# Mutating a nanobody against Halioglobus FliJ

The target, flagellar protein FliJ from Halioglobus: MKTDAVNYLKDKAEQKKLSDTACFSRDRASKAHLQEQCNALHAYRNEYREKLRLALIEGSPLQLVQEYQVFIGSLDRAIEHANLSMERQERDIEQSMLNMKDSIREHASLNALCTRREERQIEEKNKRELKEMDMIVTSLYQRKQRSEL

The starting nanobody: QVQLVESGGGLVQAGGSLRLACIASGRYASLFDMAWFRQAPGKEREFVAAISWDGGSTYYGESVKGRFTISRDNAKNTVYLQMNRLKPEDTAVYFCAAGLLDADGYSGSGEYNFWGQGTQVTVSS

Backbone model:
């Protein structure tokens, strides 16, 4: 009864450990994807800043200059949004890492308990088998001693 | 710099289905949130559906919710609009749009930087 309950708790802790580890991995992958987006947005903005600079040097029409300025503004807002998403993702990673560490520790503790109980049971079985063997050998020796009387 | 080309429009009977596609071209096309708008003759452009750049969020106009599904395949830079249980009221030119949006601006046509030429959808009784 108690052994079954401890094994059940160990199995549940193992399932939680696997789930929390997967969650942490997904959070890490999501941050990497957001970082790629942010890098690409910065590269895109740099291209339009160069287009704007050249347009000003060449004396391009005001409408074109204004179009570049408006789109650079859109890129700036997108970069700000991406940075805020990254901050949220970093908090999520911190939480999922803590969850993973806790579930790993819980599973290890229950596994150690299960292992100690199994080792104790094996030791008791071995002691009983050795005692039974000693009784057989002693009985055979006692029979041999009597028959030589 | 981003170019959008719609396809899949046509004539369909009421209750039928159509699937529209919008192919985006350009080096940075995958950075864009994408949307479908529609415009019937004599009416203003109406928001239909939007999908975030990573496909993680979708938004729908109330008149199409439950009937239309927006999706995207970023490997092909293509956005799809699956239109089911079509009604004569869905008759319009459907436009694909791309923009760099924050979360609250997806339904406003002024928030989108690039637009396609449009594809005609006609739903007959």
């Amino acid at each position: 009864m108690k052994t079954d309950a401890v094994n059940y708790l160990k199995d549940k802790a193992e399932q939680k450990k696997l789930s929390d580890t997967a969650c942490f991995s997904r959070d890490r992958a999501s941050k990497a994807h957001l970082q790629e987006q942010c890098n690409a947005l910065h590269a895109y903005r740099n291209e339009y800043r160069e287009k704007l600079r050249l347009a000003l040097i060449e004396g391009s029409p005001l409408q074109l200059v204004q179009e570049y300025q408006v789109f650079i503004g859109s890129l700036d807002r997108a970069i700000e949004h991406a940075n805020l998403s990254m901050e949220r993702q970093e908090r999520d990673i911190e939480q999922s890492m803590l969850n993973m560490k806790d579930s790993i520790r819980e599973h290890a503790s229950l596994n150690a308990l299960c292992t100690r109980r199994e080792e104790r049971q094996i030791e008791e079985k071995n002691k009983r088998e050795l005692k039974e063997m000693d009784m057989i050998v002693t009985s055979l020796y006692q029979r041999k001693q009597r028959s030589e009387l | 710099q981003v170019q959008l080309v719609e396809s899949g429009g046509g004539l369909v009977q009421a209750g039928g289905s159509l699937r529209l596609a919008c192919i985006a071209s350009g080096r940075y096309a995958s950075l864009f949130d994408m949307a479908w708008f529609r415009q019937a003759p004599g009416k203003e452009r109406e928001f239909v559906a939007a999908i975030s750049w990573d496909g993680g969020s979708t938004y729908y106009g109330e008149s199409v919710k439950g009937r239309f599904t927006i999706s995207r395949d970023n490997a092909k830079n293509t956005v799809y609009l699956q239109m089911n249980r079509l009604k004569p009221e869905d008759t319009a030119v459907y436009f694909c749009a791309a923009g760099l949006l924050d979360a609250d601006g997806y339904s406003g046509s002024g928030e989108y930087n690039f637009w396609g030429q449009g594809t005609q959808v006609t739903v007959s009784s």

The site was a helical surface of FliJ running from His33 to Tyr48 and from Phe71 to His81. All structures and binding outcomes here were computed, not measured. Numbering is sequential along each chain. Each mutant was built on and compared with the reference, the best design so far.

## Trp53Val

Trp53, in the nanobody's CDR2, lay against target His33 and Gln37. Valine was predicted to destabilize the complex severely. No reliable pose emerged, probably because so short a side chain could not replace the broad indole surface.

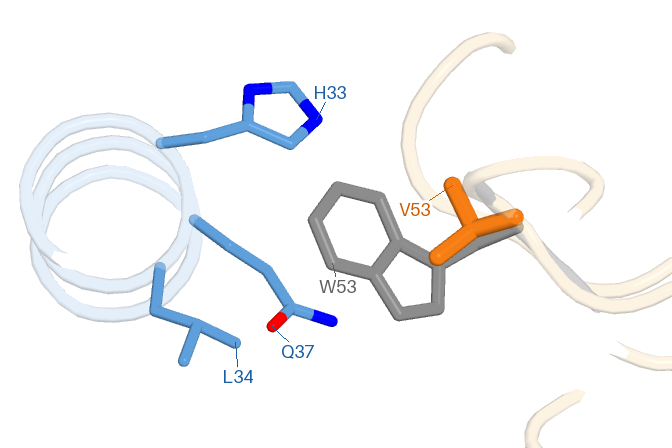
Trp53Val overlaid on the reference pose near His33, Leu34 and Gln37, with the old side chain gray, the new one orange and target residues blue. Each close-up shows one of several predicted models, with close polar atoms joined by dashes; a bond that most other predictions lack is treated as absent in the text.

## Arg27Lys + Asp102Asn

Arg27 in CDR1 formed a salt bridge with target Glu47, while Asp102 in CDR3 had no lasting contact. The modelled interaction got stronger, making this the reference. Lys27 kept the bridge and Asn102 grazed target His81. Removing a charge at 102 may have helped, though this pair could not apportion the credit.

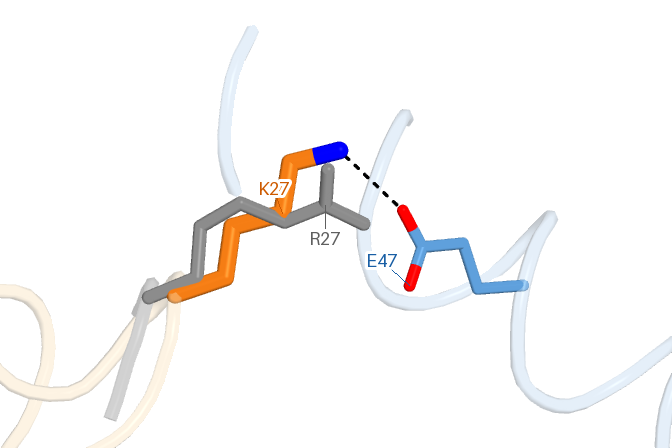
Arg27Lys beside target Glu47.

## Leu101Pro

Leu101 in CDR3 had no steady partner on FliJ. Proline was expected to enhance affinity and was carried forward. It brushed target Gln37, Arg77, Ala78 and His81. Nanobody Asn113 gained a hydrogen bond to target Ser74, while nanobody Phe32 left target Phe71. Proline restricts the backbone, so it plausibly held the loop in a suitable shape.

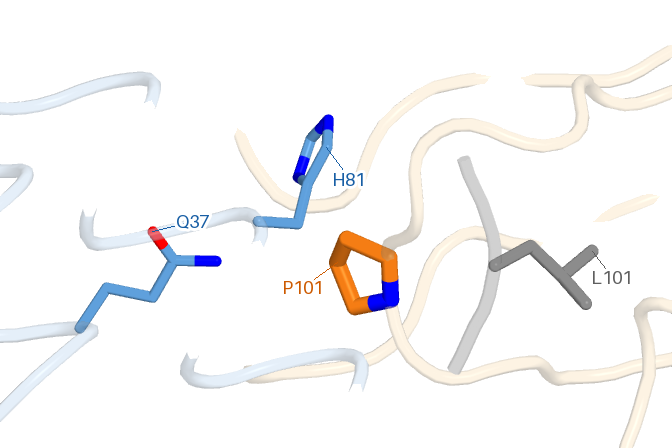
Leu101Pro with target Gln37 and His81.

## Leu31Phe + Leu100Phe

Leu31 in CDR1 nestled against target Gln37, Ala40 and Leu41, and Leu100 in CDR3 against Phe71, Ser74 and Leu75. The predicted effect was strongly negative, and the nanobody could not be placed with confidence. Either ring may have been too bulky for its space.

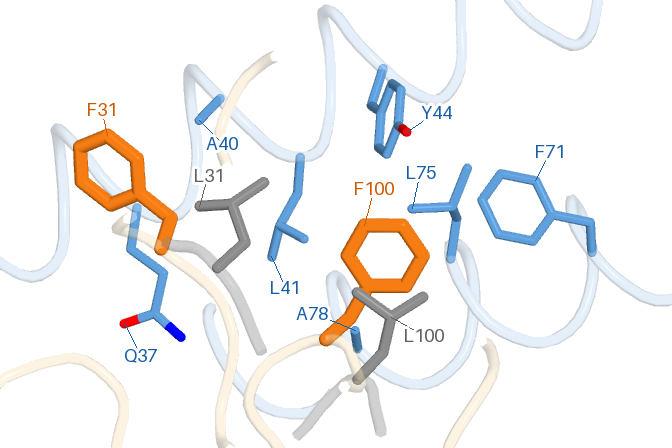
Leu31Phe + Leu100Phe among target Gln37, Ala40, Leu41, Phe71 and Leu75.

## Phe32Ala + Ala103Val

Phe32 in CDR1 rested on target Tyr44, and Ala103 in CDR3 just reached His81. The modelled interaction became much weaker. Val103 packed against His81, but Ala32 had no steady contact, and nanobody Asn113 came off target Phe71. Losing the aromatic ring seemed the likelier cause, though it was not isolated.

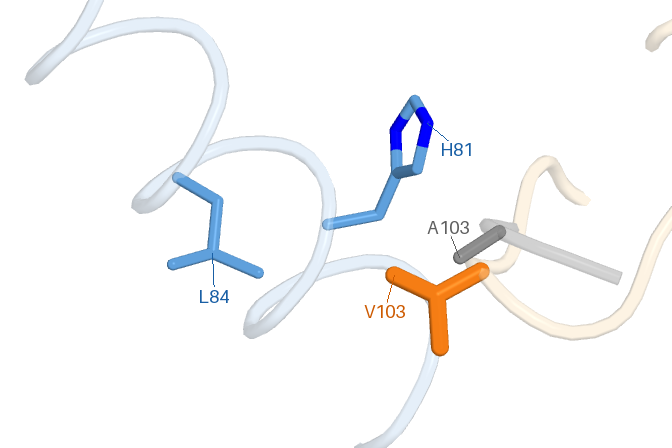
Ala103Val near target His81 and Leu84.

## Phe32Tyr + Leu100His

These replaced the residues contacting target Tyr44 and the patch around Phe71. The pair was expected to reduce affinity sharply and gave no dependable pose. Both added polar groups, which can be costly to bury without hydrogen-bond partners.

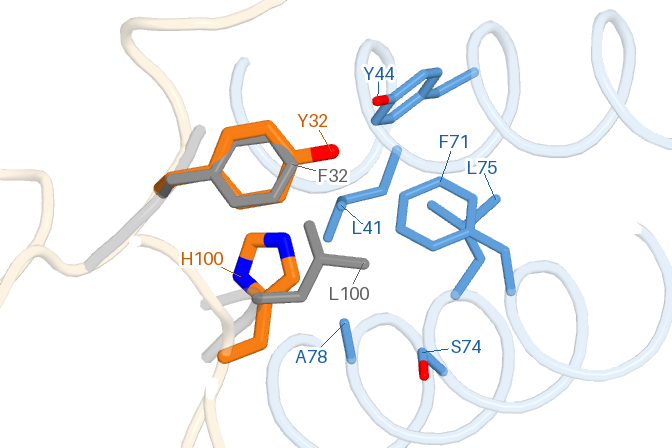
Phe32Tyr + Leu100His overlaid on the reference pose near target Tyr44, Phe71 and Leu75.

## Leu31Val + Leu100Met

The leucines on the target's Leu41 and Leu75 patches were exchanged for other hydrophobic residues. Marked destabilization was predicted. Val31 kept Ala40 and Leu41 but lost Gln37, while Met100 retained the old contacts and added Tyr44. Nanobody Trp53 shifted from target His33 to Leu34, and Asn113 lost Phe71 and Ser74. Shape apparently mattered as well as hydrophobicity.

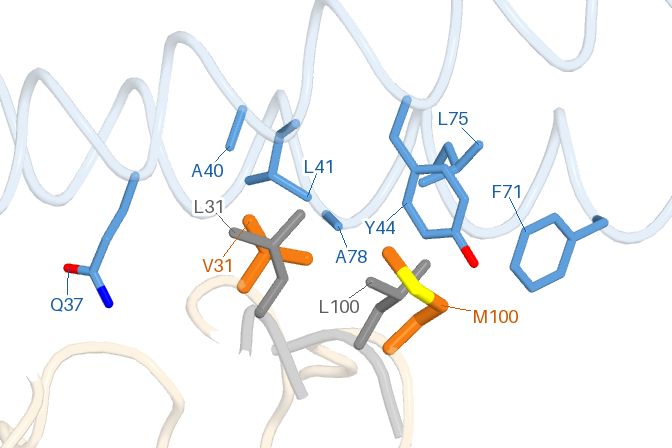
Leu31Val + Leu100Met with target Gln37, Leu41, Tyr44, Phe71 and Leu75.

## Pro101Leu + Asn102Glu

Pro101 lightly touched target Gln37, Arg77, Ala78 and His81, and Asn102 only His81. The modelled interaction weakened greatly. Glu102 formed a salt bridge with Arg77 and packed on His81, but Leu101 lost the proline's contacts. Removing proline and restoring an acid ran against both earlier gains, and the new bridge evidently did not compensate.

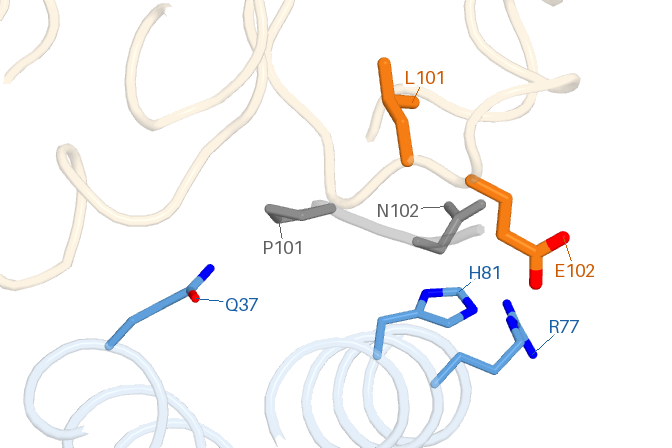
Pro101Leu + Asn102Glu near target Gln37, Arg77 and His81.

## Tyr28Arg + Asn113Tyr

Tyr28 in CDR1 lay on target Tyr44 and Glu47, hydrogen-bonding to the latter. Asn113 in CDR3 contacted Phe71 and Ser74. The predicted effect was negative. Arg28 met Ala43 and Tyr44 and formed a salt bridge with Glu47, while Tyr113 kept only Phe71. Nanobody Leu31 lost target Gln37 and Leu41, suggesting that CDR1 sat less snugly.

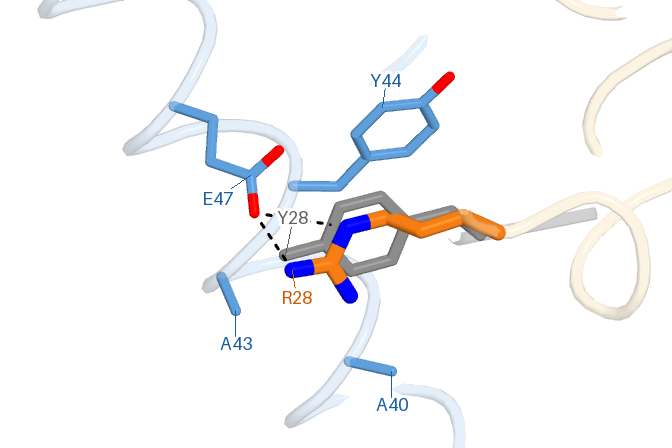
Tyr28Arg with target Ala40, Ala43, Tyr44 and Glu47.

## Ala103Ser

Ala103 sat at the fringe, just touching target His81. Serine left predicted affinity essentially unchanged, and the reference stayed. The light contact persisted, while nanobody Asn113 lost its hydrogen bond to target Ser74, apparently at little cost.

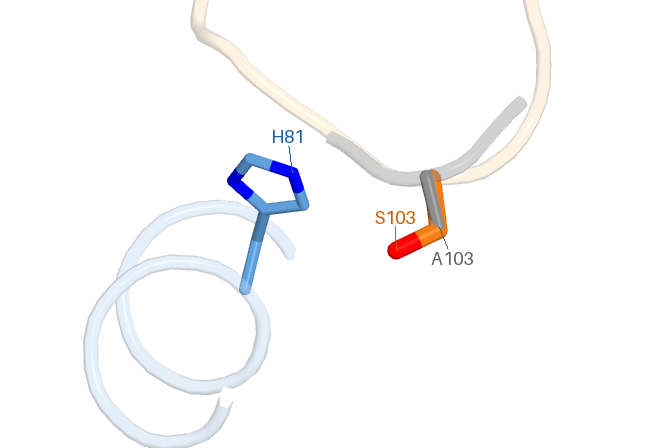
Ala103Ser beside target His81.

## Leu31Asn

Leu31 covered target Gln37, Ala40 and Leu41. Asparagine was predicted to destabilize the complex greatly. The nanobody adopted a different pose, with Asn31 against target Val65 and hydrogen-bonded to Gln69. A polar amide presumably suited the original, largely nonpolar patch poorly.

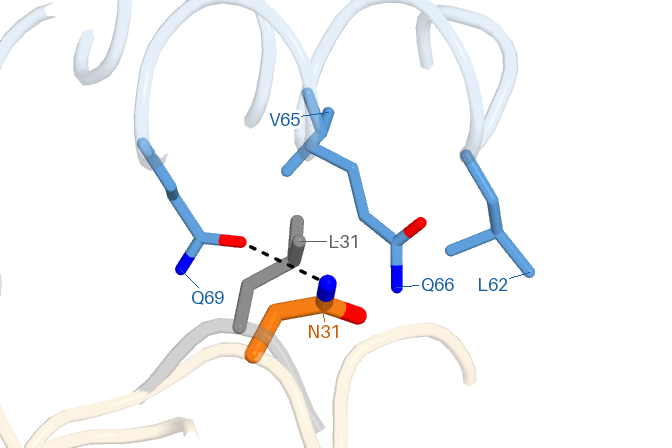
Leu31Asn near target Val65 and Gln69, with the reference nanobody overlaid on the new pose.

## Ala103His

Here an imidazole replaced the methyl group bordering target His81. The predicted effect was neutral. His103 still only skimmed His81, so the extra bulk probably found room in solvent.

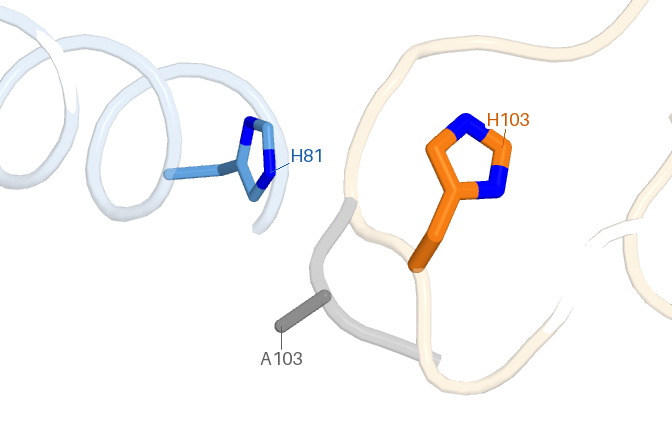
Ala103His beside target His81.

## Tyr28Val + Leu100Gln

Tyr28 had engaged target Tyr44 and Glu47, and Leu100 the patch around Phe71. A large drop in affinity was expected, and no convincing pose was found. Valine lacked the ring and hydroxyl, and glutamine brought polarity to a hydrophobic surface, so either could have been responsible.

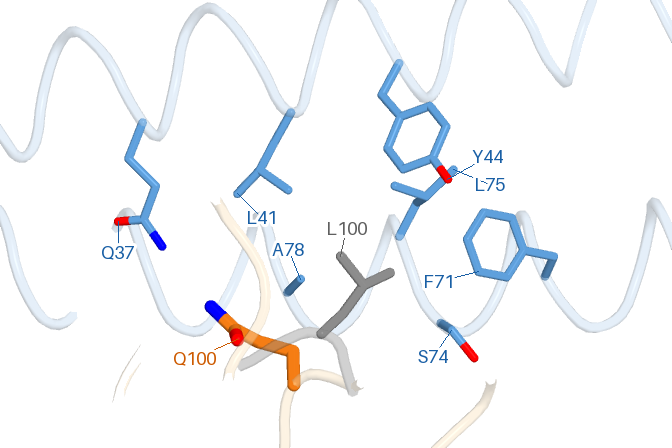
Leu100Gln overlaid on the reference pose near target Phe71, Ser74 and Leu75.

## Lys27Arg + Ala103Gly

Lys27 paired with target Glu47, and Ala103 grazed His81. The modelled interaction was about as strong as before. Arg27 kept the salt bridge and Gly103 the faint contact. Either positive residue seemed to serve at 27, hinting that Asp102Asn had supplied the earlier gain.

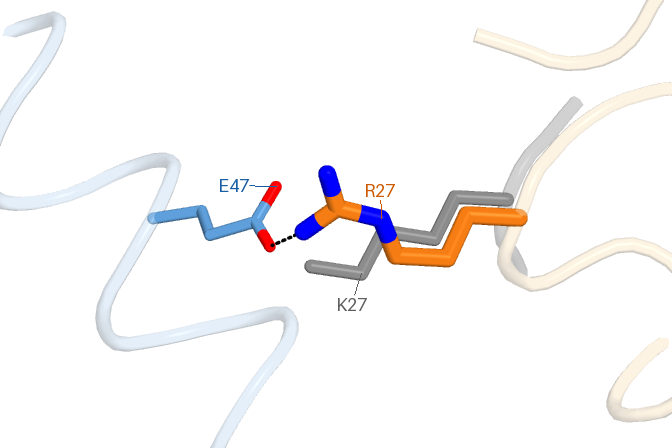
Lys27Arg beside target Glu47.

## Tyr28His + Asn102Leu

Tyr28 contacted target Tyr44 and Glu47, while Asn102 brushed His81. This mutant was expected to reduce affinity. His28 preserved the tyrosine's packing partners and hydrogen bond, Leu102 settled against target Arg77 and Ala78, and nanobody Asn113 lost its bond to Ser74. The contacts did not clearly explain the decline.

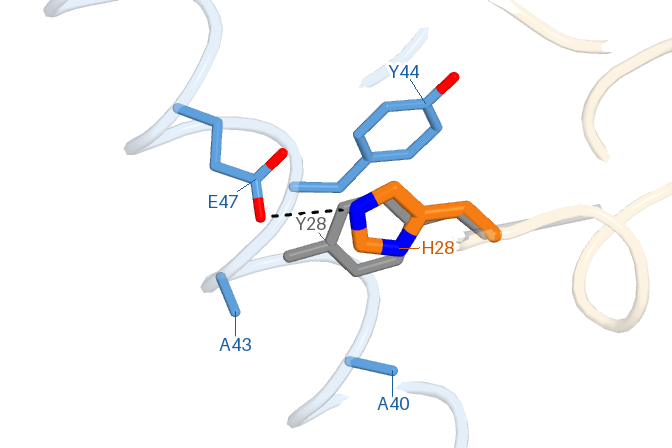
Tyr28His with target Ala40, Ala43, Tyr44 and Glu47.

## Ala103Gly

The methyl group next to target His81 was now removed on its own. Predicted stability hardly moved. Gly103 still grazed His81, implying that the side chain contributed little.

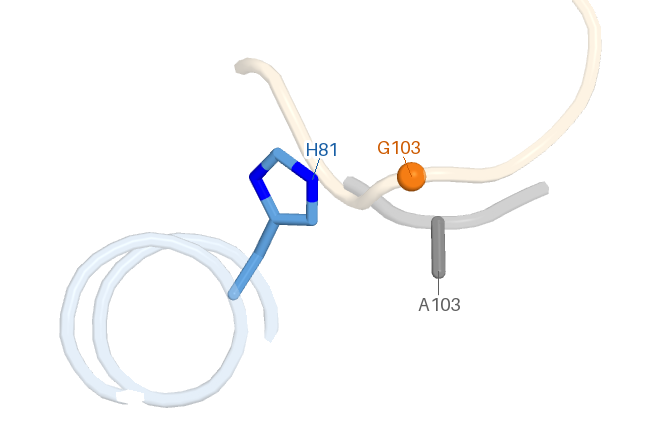
Ala103Gly beside target His81.

## Trp53Thr + Leu100Gln

Trp53 had covered target His33 and Gln37, and Leu100 had met Phe71, Ser74 and Leu75. The predicted effect was heavily negative, with no trustworthy pose. As with valine, shrinking residue 53 may have sufficed, leaving the glutamine's share unknown.

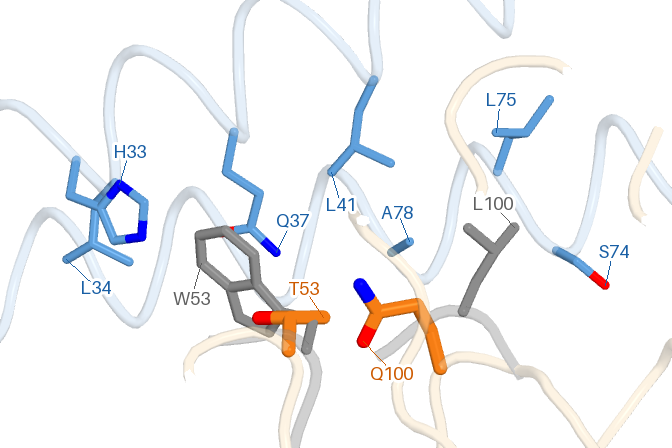
Trp53Thr + Leu100Gln overlaid on the reference pose near target His33, Gln37, Ser74 and Leu75.

## Asn113His

Asn113 leaned on target Phe71 and hydrogen-bonded to Ser74. Histidine made no appreciable difference to the modelled interaction and was not kept. It retained only the Phe71 contact. The Ser74 bond had also vanished in every neutral mutant at 103, so it seemed dispensable.

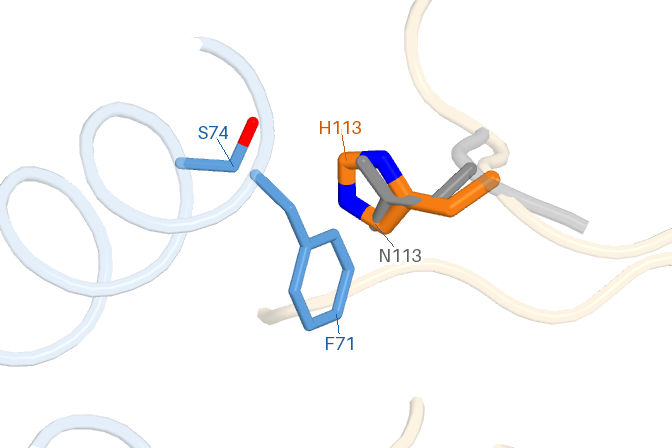
Asn113His with target Phe71 and Ser74.

## Arg27Lys + Leu101Pro + Asp102Asn: the final design

The best design carried these three mutations: QVQLVESGGGLVQAGGSLRLACIASGKYASLFDMAWFRQAPGKEREFVAAISWDGGSTYYGESVKGRFTISRDNAKNTVYLQMNRLKPEDTAVYFCAAGLPNADGYSGSGEYNFWGQGTQVTVSS

Its modelled interaction was much stronger than that of the starting nanobody, with moderate confidence in the predicted interface.

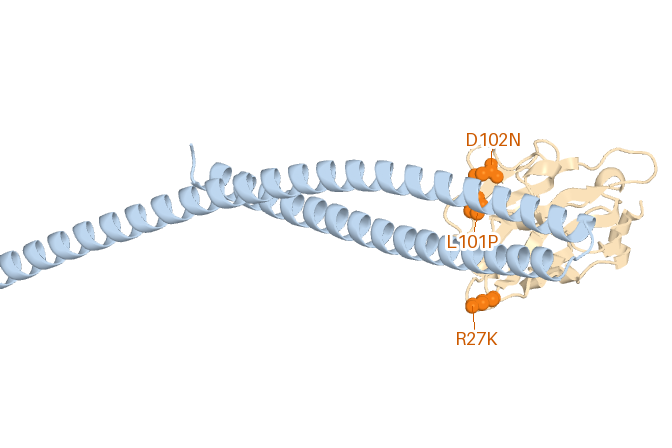
The final complex, with FliJ pale blue, the nanobody pale orange and the mutated side chains as orange spheres.

## What the predictions favored

The clearest preferences, each supported by a single mutation, were for a large aromatic at nanobody position 53 against target His33 and Gln37, leucine at 31 against Ala40 and Leu41, and proline at 101.

The predictions also favored keeping Tyr28 and Phe32 on target Tyr44, and Leu100 on Phe71 and Leu75, although these were only changed in pairs. Lysine or arginine suited position 27 opposite target Glu47, and neutral asparagine appeared preferable to an acid at 102. Position 103 tolerated glycine, serine and histidine, and 113 tolerated histidine. Nanobody Phe114 also lay on target Phe71 but was never varied.

The changes to avoid were shrinking the aromatics, reshaping the two leucines or making them polar, and giving up existing packing for a new salt bridge.